The binder covered a stretch of beta strands and their flanking loops on a DUF6985 domain-containing protein from Pirellulaceae, a surface mixing acidic and aromatic side chains. Everything said here about structures and binding comes from computation, not measurement.

Target: MRIVTLLQLRLGSFSLSKGMSALTIEIPLLGRMTRDRQFSNWLCSEPIAVPFLNDQIGEFTLESYEQDRAKEDFHATIANLLAARPEVLEEIEPYLFQYYEDCQNFVEEEDEVRIDTPKDVWKFVRIEPSFMISRRGYGDEKVYVSFGGGVEWEEEHGLQIVMREGKEVVKIGPYDGHLTNSDAFDDETLENVIYVRVGQ

Starting binder, a 119-residue nanobody: QVQLVESGGGLVQAGGSLRLSCGASGTIFGIYALGWYRQASGKQRELVASISPAGNTEYADSVKGRFTISRDNAKNTVYLQMNSLKPEDTAVYYCKAVNRRFRDTTEYWGQGTQVTVSS

Predicted complex (target, then binder):
């Protein structure tokens, strides 16, 4: 009861105190957006079900949407992501296993995480349904979706998954925030490389 | 832990240029948004420029067209190119890194580098 009351007071008080300067922004399929307290160019959604994650409740953050000259690209990306089917997870699986394999090359035997087949990898993964939607500042300058999670074989850096236009998986690996491996490594030959092998 | 070390500050004539660098030690990919802030004597610290891992930049109105932020991911370094410097740009410049991974709002700050623009 107290936690719910405190949250309600914070949301209500904050909204009222921001009058004219805090104009409400509605985005197709996401509804009402709230401005981030730390980064004013971030808009955050209310909780929404994410179908390809079996309707797990997630939230969306849009970077620099208000100043973008082609807002329709954000709308299309959101629609694509919400229409994504569970088969996307099957596309991700082999790359997750490669990431696991590379990390195991550098651990002591007693610290090993044992995964026998690629399909078992998901038992060691937790997806965080927090989606960052950004226009890429390099390369094709399209809108991308980045989200992440935890993996038991690499707890410090976890997992990042990036989907070009919300429909094409283009980057999987340790979380570094970049939208492509070509951006992450300043190497154009990596534009279409989903996972960069390490220790091979 | 990330440690940030600024360099490139100094004394410069009005109209001149300086390039600030901020080297990061530790794991760089834990840093998702990088920025430069400045604090003039007796004033509040203010954002000068920021760049996200996606390459999105933001600039204070007072520096647009004169300053350029960039990042070199291979060297774990962020830069601020400052052109057409004015006396009002005199301040201590701080590098900041913000880790926004999974609602983590951990901030890292450098020690600062002095920029003095003489008229």
């Amino acid at each position: 009861m107290r936690i719910v009351t405190l949250l309600q007071l914070r949301l209500g008080s904050f909204s009222l105190s921001k009058g004219m300067s805090a104009l409400t922004i509605e985005i197709p399929l996401l509804g009402r957006m709230t401005r981030d307290r730390q980064f004013s160019n971030w808009l955050c959604s209310e909780p929404i079900a994410v179908p390809f994650l079996n309707d797990q409740i997630g939230e969306f953050t849009l970077e620099s949407y208000e100043q973008d000259r082609a807002k329709e690209d954000f709308h299309a990306t959101i629609a694509n992501l919400l229409a994504a089917r569970p088969e996307v997870l099957e596309e991700i699986e082999p790359y997750l296993f490669q990431y696991y394999e590379d990390c195991q090359n550098f651990v002591e035997e007693e610290d090993e995480v044992r995964i026998d087949t690629p399909k078992d990898v998901w038992k060691f993964v937790r997806i965080e349904p927090s989606f960052m939607i950004s226009r890429r500042g390099y390369g094709d300058e399209k809108v991308y979706v980045s989200f992440g999670g935890g993996v038991e074989w690499e707890e410090e850096h976890g997992l990042q998954i990036v989907m070009r236009e919300g429909k094409e998986v283009v980057k999987i690996g340790p979380y570094d925030g970049h939208l492509t491996n070509s951006d992450a490594f300043d190497d154009e030959t990596l534009e279409n490389v989903i996972y960069v092998r390490v220790g091979q | 832990q990330v440690q940030l070390v600024e360099s490139g500050g100094g004394l410069v004539q009005a109209g001149g240029s300086l390039r600030l660098s901020c080297g990061a030690s530790g794991t760089i990919f834990g840093i998702y948004a990088l920025g430069w802030y400045r604090q003039a004597s007796g004033k509040q610290r203010e954002l000068v420029a920021s760049i996200s891992p996606a390459g999105n930049t933001e600039y204070a109105d007072s520096v647009k067209g004169r300053f350029t932020i960039s990042r070199d991911n291979a060297k774990n370094t962020v830069y601020l190119q400052m052109n057409s410097l004015k006396p009002e740009d005199t301040a201590v410049y701080y590098c900041k890194a913000v880790n926004r991974r999974f609602r983590d709002t951990t901030e890292y700050w450098g020690q600062g580098t002095q920029v003095t623009v003489s008229s």

Numbering runs sequentially along each chain, with no antibody scheme. All changes were made in the binder.

## Step 1: position 27

Changing T to I at position 27 gave a binder predicted to be far looser than the running best, still the starting design. This CDR1 threonine had only grazed target E156, yet the variant had no reliable pose. So slight a contact did not explain the drop.

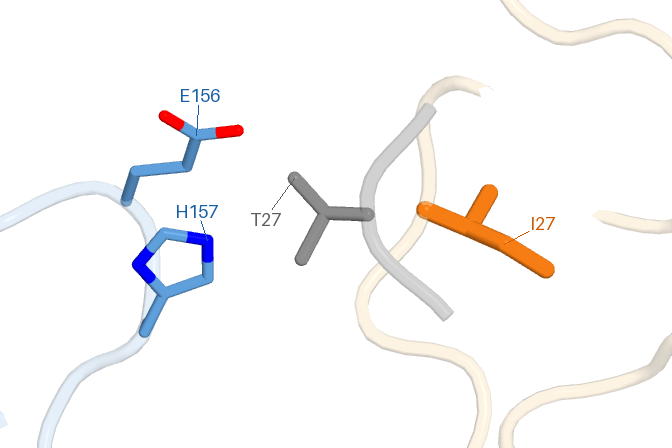
T to I at position 27 near target E156 and H157, overlaid on the earlier pose, with the old side chain gray, the new one orange and target residues blue. Throughout, dashed lines are the polar contacts of just the one model drawn; a bond that most other predictions lack is treated as absent in the text.

## Step 2: position 101

With R to H at position 101, binding was expected to be weaker than the running best's. The CDR3 arginine had hydrogen-bonded to the backbone of target E156 and H157 and lain against H157 and Y175. The variant could not be placed confidently, perhaps because histidine lacked the reach.

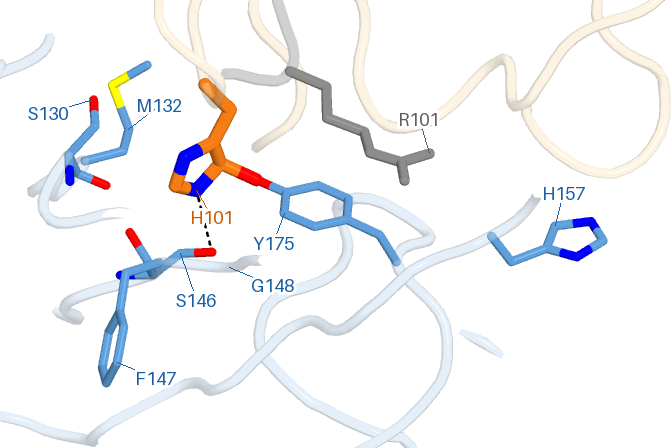
R to H at position 101, with target residues including M132, H157 and Y175.

## Step 3: positions 31, 53, 55 and 100

After I to D at position 31, P to S at 53, G to N at 55 and R to H at 100, the binder was modelled as binding much less readily. No dependable pose emerged. Binder R100 had formed a salt bridge with target D36, hydrogen-bonded to Q38 and rested on F39 and W42, making it a plausible but unproven culprit.

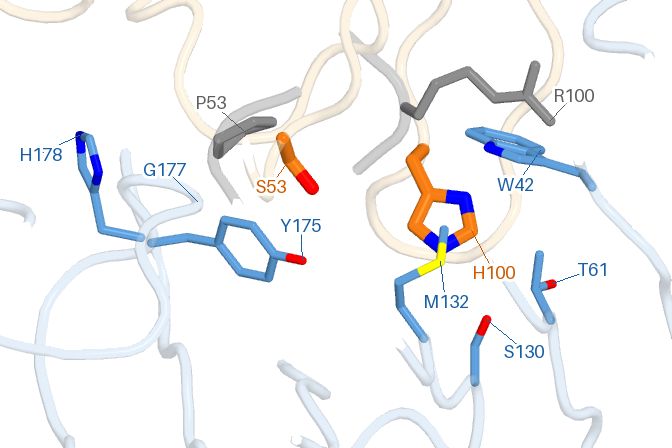
R to H at position 100 and P to S at 53, with target residues including W42, G177 and H178.

## Step 4: position 53

The variant with P to N at position 53 was a stronger predicted binder and became the running best. Like the CDR2 proline, asparagine touched target G177 and made a backbone hydrogen bond to H178. It also packed against H178 and hydrogen-bonded to the backbone of D176, something proline's ring cannot do, which probably helped. Binder Y32 gained contacts with target W42 and E63, while binder R101 lost some of its own.

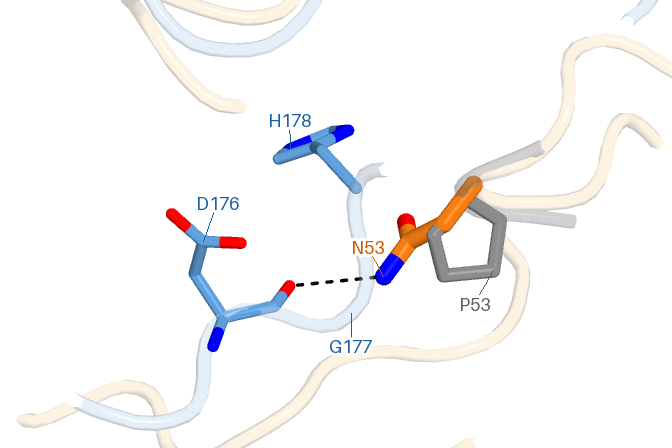
P to N at position 53, beside target D176, G177 and H178.

## Step 5: position 32

Computed binding after Y to H at position 32 moved neither up nor down, so the running best stood. Histidine stayed against target W42 and M132 but lacked tyrosine's hydrogen bonds to W42 and E63, suggesting those were dispensable.

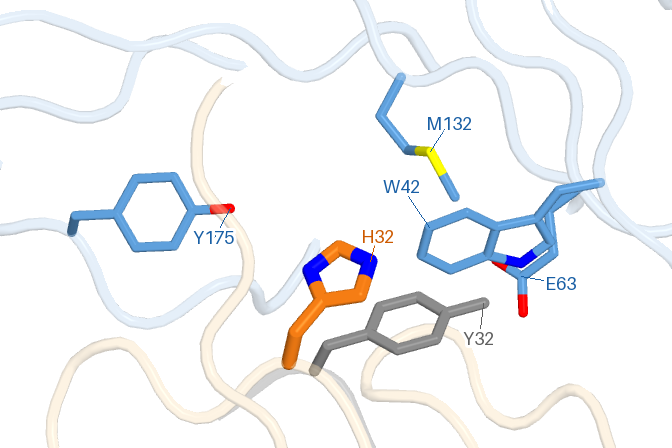
Y to H at position 32, among target W42, E63, M132 and Y175.

## Step 6: positions 30, 55, 103 and 104

Combining G to M at position 30, G to S at 55, R to A at 103 and D to Q at 104 lowered predicted binding against the running best. The pose shifted. Binder M30 reached target Y175, but A103 replaced arginine's packing and salt bridge at target E59 with only a backbone hydrogen bond. That lost charge pair may have mattered, though it was not tested alone.

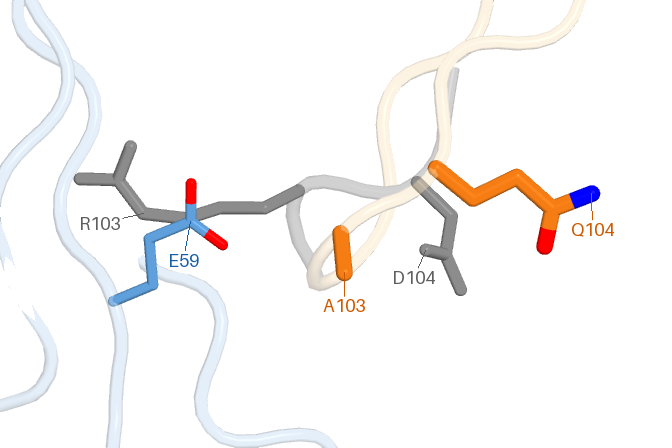
R to A at position 103 and D to Q at 104 near target E59, with the old binder overlaid on the new pose.

## Step 7: position 29

Changing F to Q at position 29 left a binder probably indistinguishable from the running best, which was retained. Phenylalanine had lain against target E156 and H157, and glutamine met H157 and D176. This pose apparently did not need a ring there.

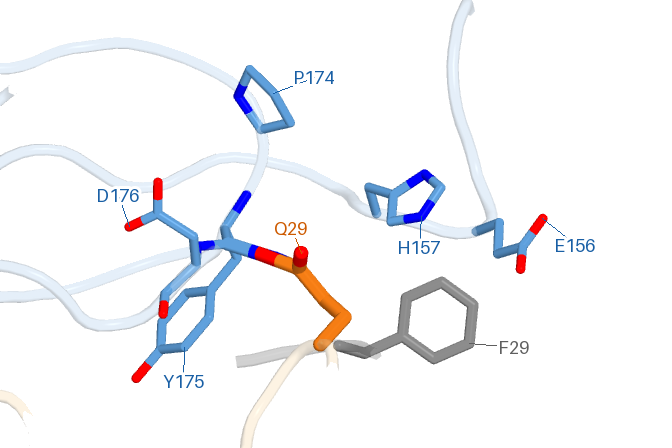
F to Q at position 29, with target residues including E156, H157 and D176.

## Step 8: position 56

For N to R at position 56, binding was expected to fall below the running best's. The CDR2 asparagine had hydrogen-bonded to target E63 and the backbone of R135. Arginine merely leaned on E63, forming no salt bridge. A short, well-placed amide seemed more useful than an opposite charge.

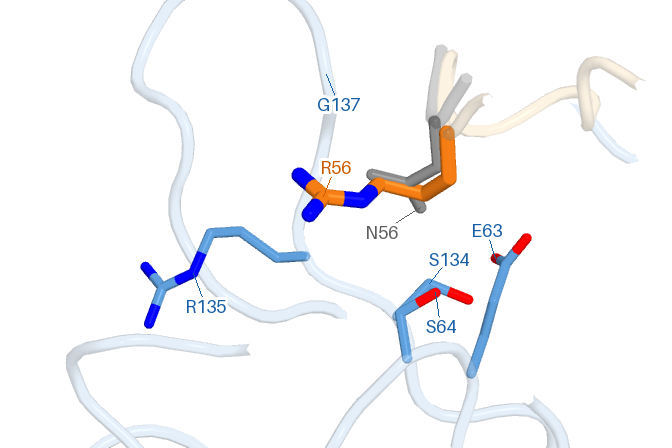
N to R at position 56, with target residues including E63, R135 and G137.

## Step 9: positions 29, 53, 56 and 102

With F to Y at position 29, N to Y at 53, N to K at 56 and F to T at 102, the binder was predicted to bind far less readily. No trustworthy pose remained. The set removed two hydrogen-bonding asparagines and the ring that had sat on target E128, G148 and G149, so no single change could be blamed.

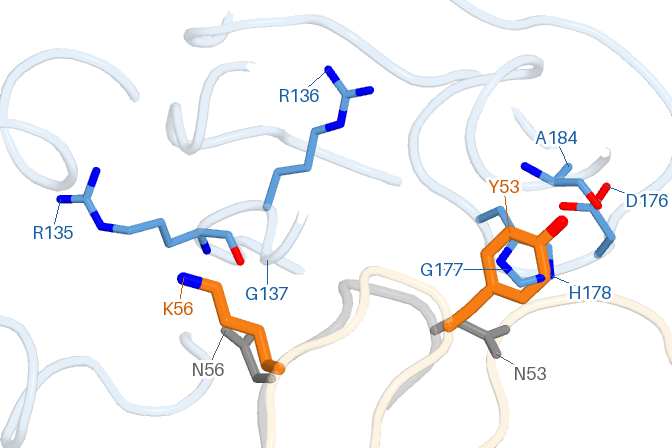
N to Y at position 53 and N to K at 56, overlaid on the earlier pose near target residues including R135, D176 and H178.

## Step 10: positions 29, 58, 101 and 102

The variant with F to A at position 29, E to R at 58, R to K at 101 and F to W at 102 was computed to be equivalent to the running best and was not kept. Binder W102 preserved phenylalanine's contacts and added target S130. Binder R58 settled against target N41, while binder K101 lost arginine's hydrogen bond to target E156. Gains and losses may have cancelled.

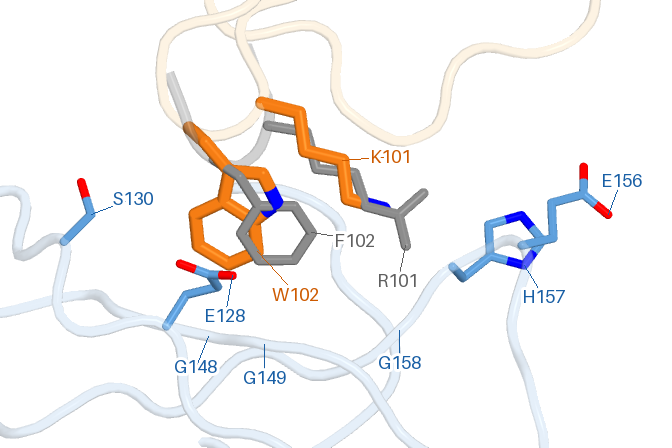
F to W at position 102 and R to K at 101, with target residues including E128, S130, G148 and E156.

## Step 11: position 33

Modelled binding after A to V at position 33 moved upward, making this the running best. Alanine had made no lasting contact, whereas valine packed against target F39 and W42, probably burying more of those greasy rings. Binder I31 also gained packing against target Y175 and D176, although binder Y32 lost its hold on target W42 and E63.

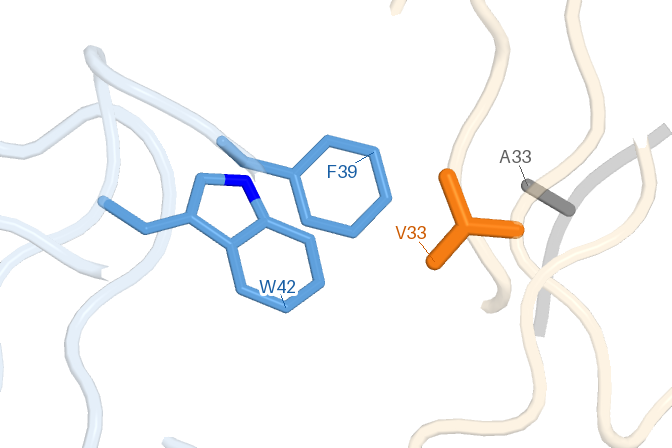
A to V at position 33, beside target F39 and W42.

## Step 12: position 102

Changing F to L at position 102 made predicted binding far weaker than the running best's. Phenylalanine had covered target E128, G148, G149 and Y175, but leucine kept only E128. Glycines leave backbone exposed, and a flat ring probably covered it better than a branched chain, consistent with tryptophan being tolerated in step 10.

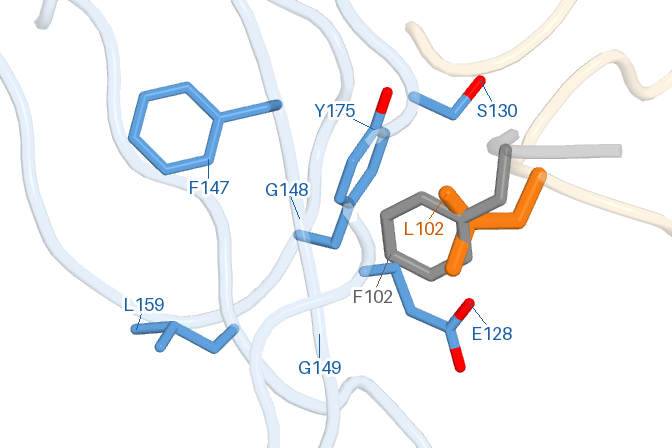
F to L at position 102, with target residues including E128, G148, G149 and Y175.

## Step 13: position 31

With I to L at position 31, the binder was expected to be looser than the running best. Both residues packed against target Y175 and D176 and made a backbone hydrogen bond with D176, so the contacts left the decline unexplained.

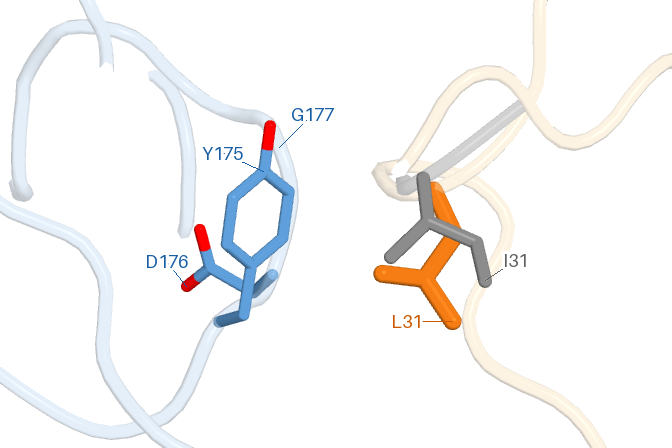
I to L at position 31, beside target Y175, D176 and G177.

## Step 14: positions 30, 32, 99 and 100

After G to F at position 30, Y to H at 32, N to S at 99 and R to K at 100, the binder was predicted to bind more readily, and all four changes were kept. The pose shifted. Binder F30 landed on target E128 and G149, previously covered by binder F102. Binder H32 and K100 both packed against target W42 and M132, with the salt bridge from position 100 moving from target D36 to E59. Binder S99 only brushed W42. Credit belonged to the set, as the histidine alone had been neutral on an earlier design.

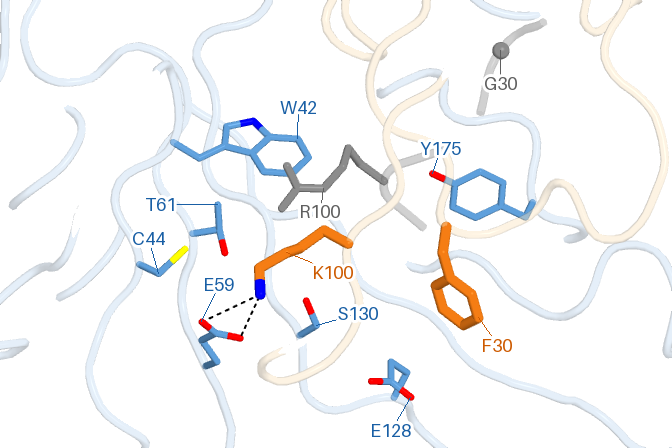
R to K at position 100 and G to F at 30, with target residues including W42, E59 and E128.

## Step 15: positions 31, 33, 54 and 55

The variant with I to L at position 31, V to I at 33, A to V at 54 and G to V at 55 was a much weaker predicted binder than the running best. Binder L31 and I33 kept their predecessors' contacts. The valines found new packing, but position 54 lost its backbone hydrogen bond with target G137, and binder N56 lost its bond to the backbone of target R135. Branched residues may have distorted CDR2, though the leucine had already hurt in step 13.

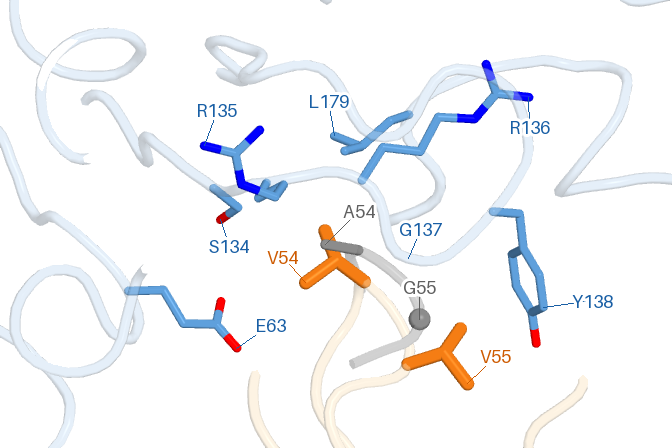
A to V at position 54 and G to V at 55, with target residues including S134, G137, Y138 and L179.

## What the target wants

The best design came from step 14 and carried the changes from steps 4 and 11. It was predicted to bind far better than the start, with a confidently modelled interface.

Final binder: QVQLVESGGGLVQAGGSLRLSCGASGTIFFIHVLGWYRQASGKQRELVASISNAGNTEYADSVKGRFTISRDNAKNTVYLQMNSLKPEDTAVYYCKAVSKRFRDTTEYWGQGTQVTVSS

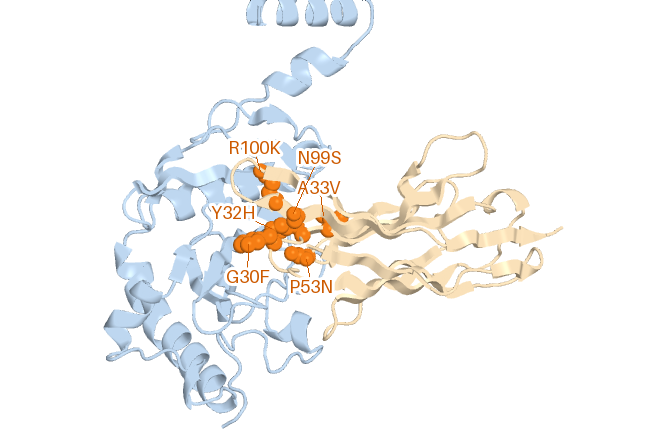
The final complex, target pale blue and binder pale orange, with side chains that differ from the start as orange spheres.

The predictions favored nonpolar packing around target F39 and W42, supplied by binder V33 and V98, with H32 and K100 also against W42. They favored a ring over target E128 and G149, provided first by binder F102 and finally by F30, when F102 moved toward target P47, I57 and P129. Positive side chains met the acids in the final model, with binder K100 and R103 at target E59, and binder R101 at target E128.

In CDR2, the predictions favored short polar residues, with binder S52, N53 and N56 hydrogen-bonding to target E63, Y175 and the backbone of R135 and G137, respectively. Small residues at binder positions 54 and 55 looked safest, though these were only changed in combinations.

The changes to avoid, each predicted to weaken binding on its own before the final pose shift, were isoleucine at binder position 27, leucine at 31 or 102, arginine at 56 and histidine at 101.